# Walking a minibinder across a bacterial DUF4241 domain

The target is a DUF4241 domain-containing protein from bacteria.

Target sequence: MNKKIQEKWKEGWLPGYDCITYGNGTITIANTYNVILTETNENKRYWFPLCDTTLEGLEKYDEDIWTECDIFHSAFEYENQKFVFGDGAMGNEGYIASTTLTGDLNWAIFFTFSNPIHKAEVIDHHLICYGDSGVIMIDIDLNNITQIKVTYQNI

Starting binder, a 92-residue minibinder: GLSEEVRDLIIKFGKPLVRAWKYIQDFPDNQEEQLEAAMELILEGFEVILEEQGVEDKEEAMEILKALLEAVIERRLTEDEMEEEAEEMFNQ

Every structure here is a computer model, and every binding effect is a prediction scored from such models, not a measurement.

1. Round 1 tests K22I/L41G on the starting design, the first baseline. Predicted affinity is lower, so neither mutation is kept. K22, on helix 1, packs against the target's Y61, and I22 still does. L41, on helix 2, packs against the target's L50, a contact that G41 loses for lack of a side chain. The binder's Y23 also loses its H-bond to the target's D62. The missing leucine may explain part of the drop, but the two changes were made together and can't be separated.

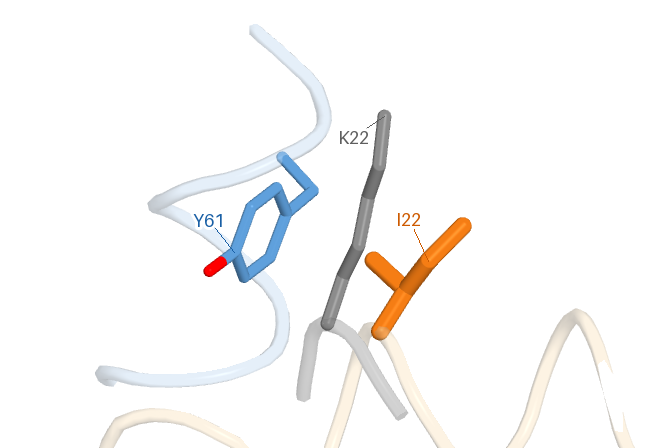
K22I beside the target's Y61, with the old side chain in gray, the new one in orange and the target residue in blue. The close-ups each come from a single predicted structure, whose polar contacts are dashed; a bond that most other predictions lack is treated as absent in the text.

2. Round 2 tests E51F/E52S, neighbors on helix 2. The pair is predicted to be roughly neutral, and the baseline stays as it was. Residue 51 has no steady target contact as either glutamate or phenylalanine. E52 starts with a side-chain H-bond to the target's Y46; S52 instead makes a backbone H-bond to the target's T38. Elsewhere, binder residues Q34 and L41 gain packing on the target's C51 and F48, while R19 loses an H-bond to N31 and I49 loses packing on Y46. These gains and losses plausibly cancel.

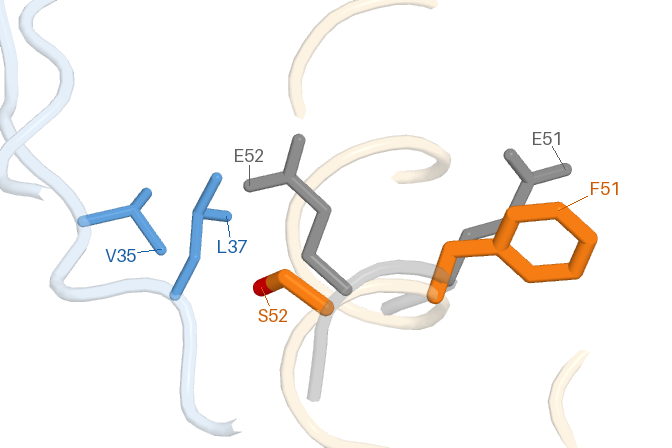
E51F and E52S near the target's V35 and L37, with the old binder laid onto the new pose.

3. Round 3 tests Q53N, farther along helix 2. The mutation is predicted to be beneficial and becomes part of the new baseline. The Q53 side chain makes an H-bond to the backbone of the target's I36. N53, one carbon shorter but with the same amide group, packs on the target's L37 and makes an H-bond to its Y46. The one recorded loss is the binder's F27 packing on T54. The shorter side chain may simply fit this spot better.

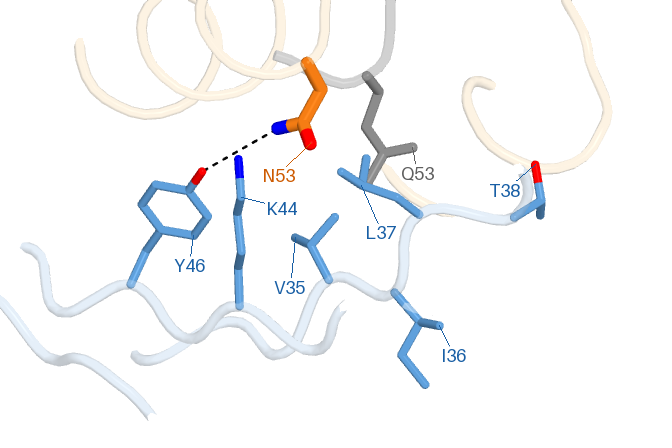
Q53N among the target's V35, I36, L37, T38, K44 and Y46.

4. Round 4 tests L9F/Y23I, both on helix 1. The modelled interaction gets weaker, and the baseline is unchanged. F9 packs on the target's V35, which L9 hardly reaches. Y23 has much more to lose: it packs on the target's T53 and L58, makes a backbone H-bond to T53 and makes another H-bond to D62. I23 keeps only the packing on T53. Isoleucine's side chain is greasy but can't form H-bonds, which may matter here, though the pair doesn't isolate it.

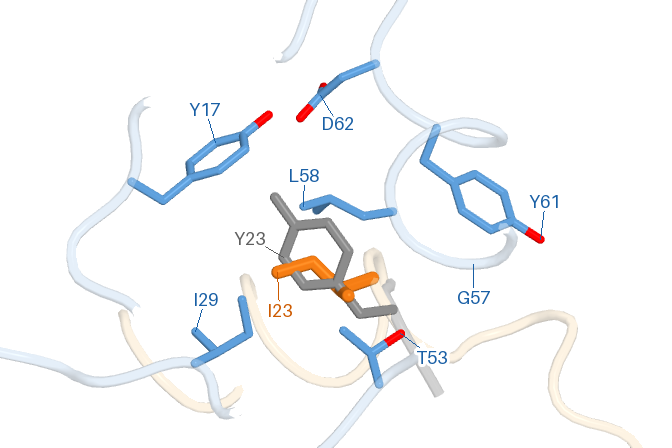
Y23I among the target's Y17, I29, T53, G57, L58, Y61 and D62.

5. Round 5 tests Y23S alone. Predicted affinity is far lower, and the baseline holds. S23 keeps the backbone H-bond to the target's T53, but the packing on T53 and L58 and the H-bond to D62 are gone. The binder's K22 also loses its salt bridge with D62, and D26 its H-bond to Y61. Serine is polar but small, so the likeliest problem is the loss of the large aromatic ring.

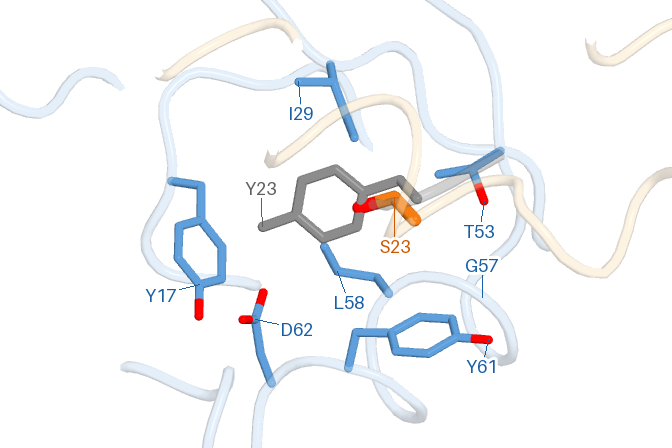
Y23S among the target's Y17, I29, T53, G57, L58, Y61 and D62.

6. Round 6 tests K12P on helix 1. It is predicted to be about neutral, and it isn't carried forward. K12 packs on the target's Y33, while P12 makes only a marginal contact there. Since little changes, that lysine contact probably contributes little to the predicted binding.

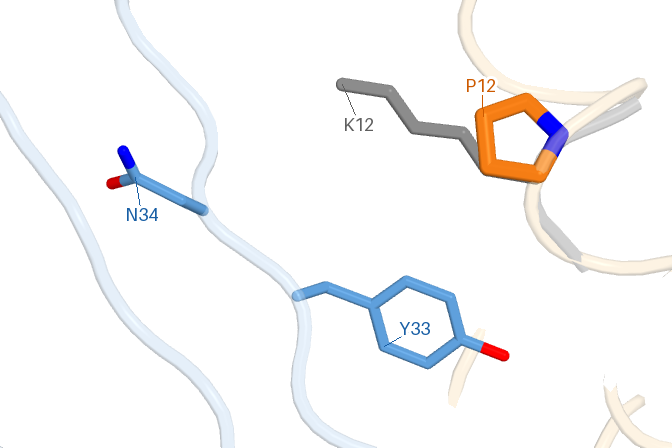
K12P beside the target's Y33 and N34.

7. Round 7 returns to the aromatic position with Y23Q. It is predicted to be strongly deleterious, and the baseline remains. Q23 does find partners, packing on the target's I29 and making an H-bond to T53. In exchange it gives up the packing on T53 and L58, the backbone H-bond to T53 and the H-bond to D62. A longer polar side chain doesn't rescue the position, which again suggests that the aromatic ring matters.

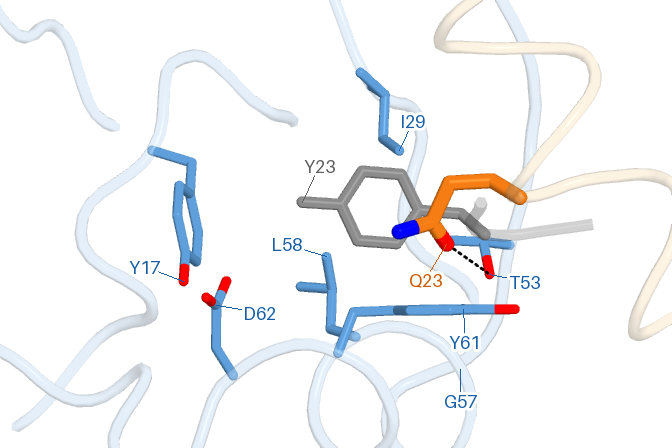
Y23Q among the target's Y17, I29, T53, G57, L58, Y61 and D62.

8. Round 8 tests P16Y/I49W, one mutation on each helix. The modelled interaction gets much weaker, and both are dropped. P16 packs on the target's N31 and L50; Y16 keeps N31, loses L50 and adds a side-chain H-bond to the backbone of T32. I49 packs on the target's V35, Y46 and F48; W49 keeps V35 and adds Y33, but loses the other two. Even new polar contacts from the binder's Q34 and E52 don't compensate. Both replacements are bulkier, and may fit poorly, but their shares of the loss are unknown.

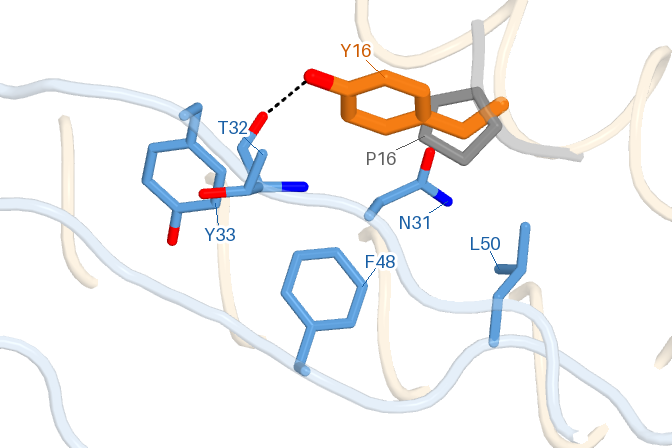
P16Y among the target's N31, T32, Y33, F48 and L50.

9. Round 9 tests E5N/N53K. Predicted affinity is lower, and the baseline stays put. E5, on helix 1, packs on the target's T38, and N5 has no steady contact. N53 loses its packing on the target's L37 and its H-bond to Y46, and K53 replaces them with nothing steady. Lysine is longer and charged, so it may suit this spot less well than asparagine, but the change at E5 could also contribute.

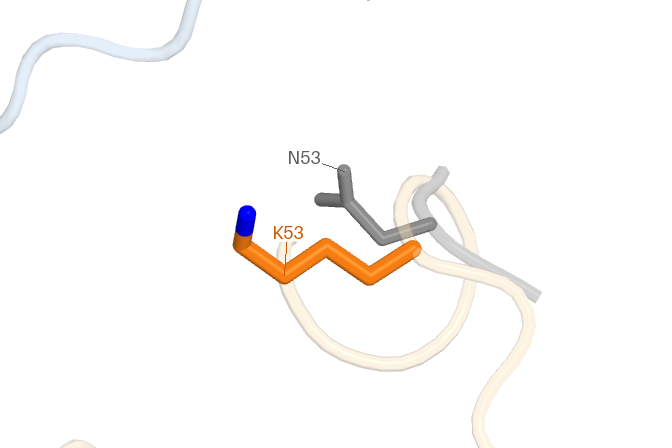
N53K with the old binder laid onto the new pose; no target residue is close enough to be drawn.

10. Round 10 tests A20L on helix 1. The mutation is expected to reduce affinity severely, and it isn't kept. A20 packs on the target's L50 and C51, whereas L20 holds only C51. The binder's R19 also loses its H-bond to N31. Leucine is just as greasy as its surroundings but much larger than alanine, so crowding is the probable trouble.

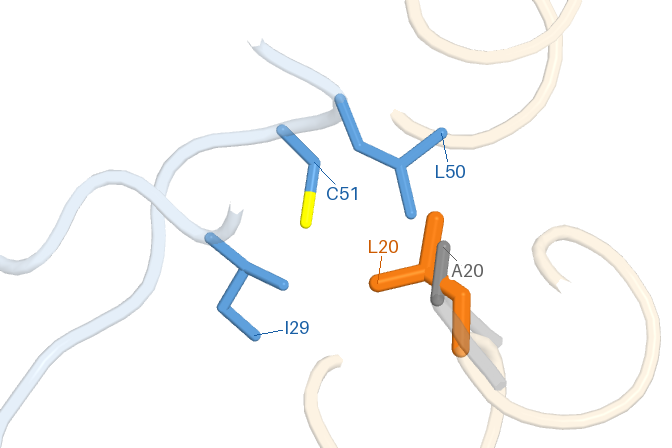
A20L beside the target's I29, L50 and C51.

11. Round 11 tests K12E/F13H, neighbors on helix 1. Predicted affinity is higher, and the pair joins Q53N in the new baseline. The local contacts don't explain this: K12 and F13 both pack on the target's Y33, and E12 and H13 have no steady target contact at all. The binder shifts, however, and Y23 gains packing on the target's G57 and Y61 while D26 gains G57. R19's H-bond to N31 and K22's salt bridge with D62 disappear. The better-buried Y23 may account for the gain, but which mutation matters is unresolved.

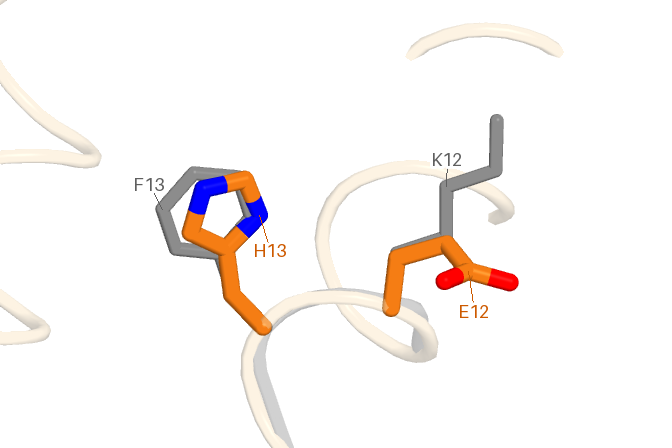
K12E and F13H with the old binder laid onto the new pose; no target residue is close enough to be drawn.

12. Round 12 tests A38D on helix 2. It is predicted to be strongly deleterious, and the round 11 baseline stands. Both A38 and D38 pack on the target's L50, but a negative charge is a poor match for that greasy leucine. The pose also shifts, and the binder's Y23 loses its packing on the target's G57 and Y61.

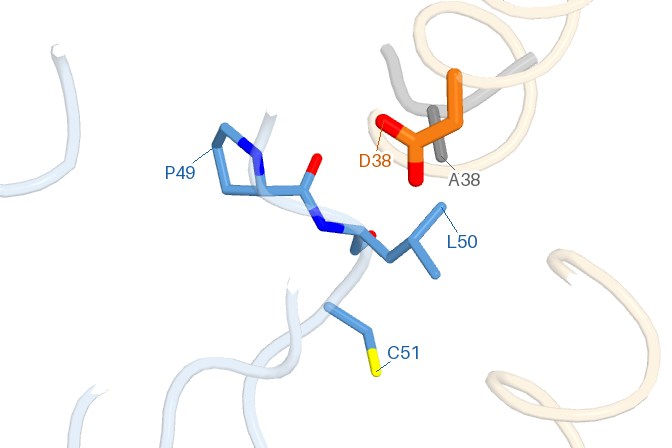
A38D beside the target's P49, L50 and C51.

13. Round 13 tests I42W, also on helix 2. Predicted affinity falls a long way, and the baseline is kept. I42 packs on the target's F48, while W42 turns to N31 and L50. With that, the binder's P16 loses L50, D26 loses G57 and F27 loses T26. Tryptophan's size probably forces neighboring contacts apart.

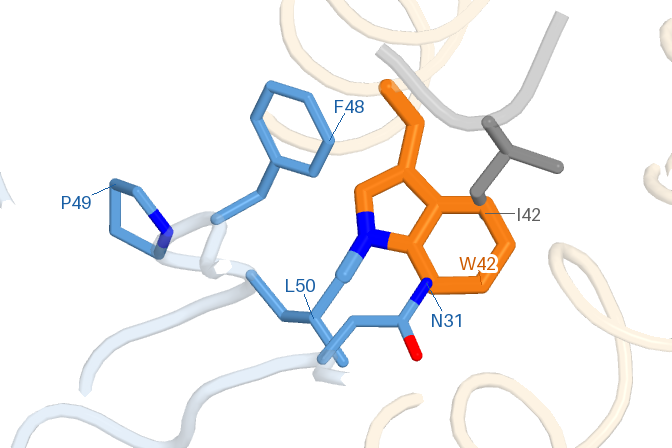
I42W among the target's N31, F48, P49 and L50.

14. Round 14 tests P16I/D26K on helix 1. The modelled interaction becomes far weaker, and neither mutation survives. I16 keeps the target's N31 and L50 and adds Y33, so its contacts give no clear reason for the loss. D26 packs on the target's G57 and forms a salt bridge with K60. K26 packs on G57 and Y61, but it puts a positive charge where K60 is already positive. That clash of charges is the more likely cause, though the pair leaves it unproven.

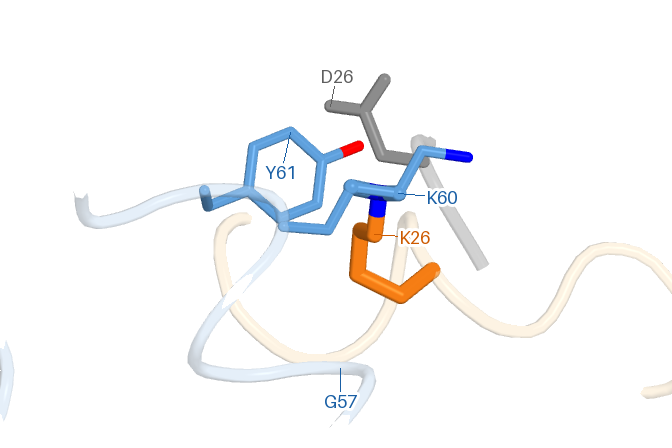
D26K beside the target's G57, K60 and Y61, with the old binder laid onto the new pose.

15. Round 15 tests D26A/F27S, at the end of helix 1 and in the loop after it. Predicted affinity is lower, and the baseline doesn't change. A26 packs on the target's G57 and Y61 but can't form the salt bridge with K60. F27 packs on the target's T26, D52 and T53; S27 hardly reaches the last two. Losing a charge pair and an aromatic ring together plausibly costs binding, in unknown proportions.

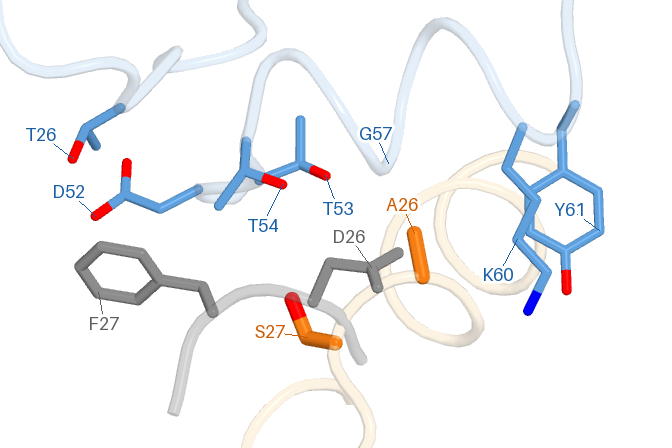
D26A and F27S among the target's T26, D52, T53, T54, G57, K60 and Y61.

16. Round 16 tests V48A on helix 2. The mutation is predicted to be strongly deleterious, and it is set aside. V48 only grazes the target's Y46, and A48 has no steady contact, so the direct change is too small to explain the result. What does change is elsewhere: the binder's Y23 loses the target's G57 and Y61, and F27 loses T26. The effect may be indirect.

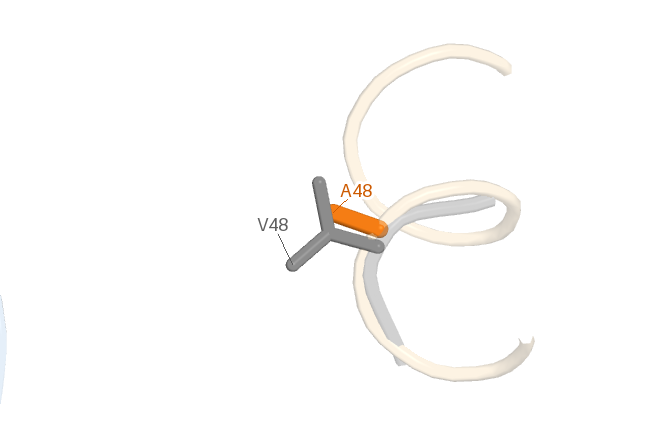
V48A with the old binder laid onto the new pose; no target residue is close enough to be drawn.

17. Round 17 repeats Y23S, now on the round 11 baseline. Predicted affinity is again far lower, and the baseline stays. Y23 here packs on the target's T53, G57, L58 and Y61, with a backbone H-bond to T53 and another H-bond to D62. S23 retains only the T53 contacts. The binder's P16 and A20 also lose the target's L50. As before, serine is probably too small to fill the tyrosine's place.

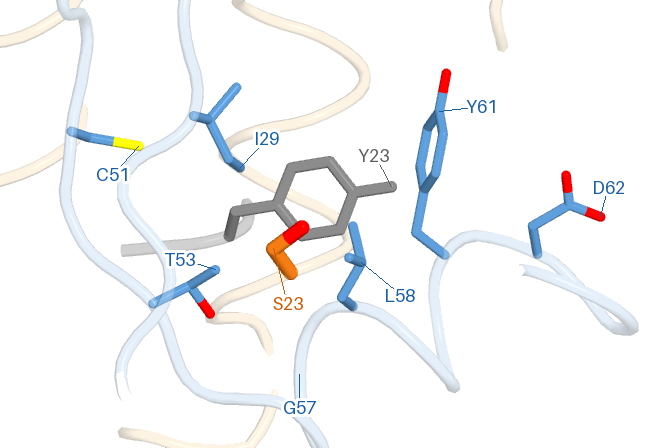
Y23S among the target's I29, C51, T53, G57, L58, Y61 and D62.

The best design is therefore the round 11 baseline, which carries K12E, F13H and Q53N. Its predicted affinity is far higher than that of the starting design.

Final binder sequence: GLSEEVRDLIIEHGKPLVRAWKYIQDFPDNQEEQLEAAMELILEGFEVILEENGVEDKEEAMEILKALLEAVIERRLTEDEMEEEAEEMFNQ

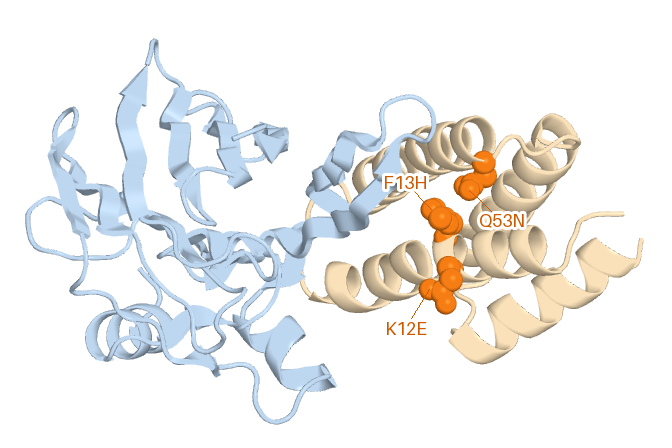
The whole final complex, with the target in pale blue, the binder in pale orange and the side chains that differ from the start as orange spheres.

**What this target wants from a binder**

The predictions favor a large aromatic side chain with a polar group at binder position 23. Tyrosine there packs on the target's T53, G57, L58 and Y61 and reaches D62; serine and glutamine each fail badly on their own, and isoleucine does worse in a pair.

Around the target's L50 and C51, they favor small, uncharged residues: alanine at 20 and at 38, where leucine and aspartate respectively are costly. Isoleucine at 42 suits the target's F48 better than tryptophan does. Proline at 16 and isoleucine at 49 look worth keeping, but they were only changed alongside other residues.

Near the target's K60, a negative charge at 26 is a sensible choice, with an aromatic at 27 beside it, though neither was tested alone. At 53, asparagine beats glutamine; lysine looks worse, with the doubt that E5N came with it. Asparagine has no steady contact in the final model, so the reason for its benefit remains open.

Positions 12 and 13 tolerate losing their contacts with the target's Y33, and valine at 48 matters more than its contacts suggest. The main things to avoid are shrinking the tyrosine, crowding the alanine at 20 and placing charge against the target's L50.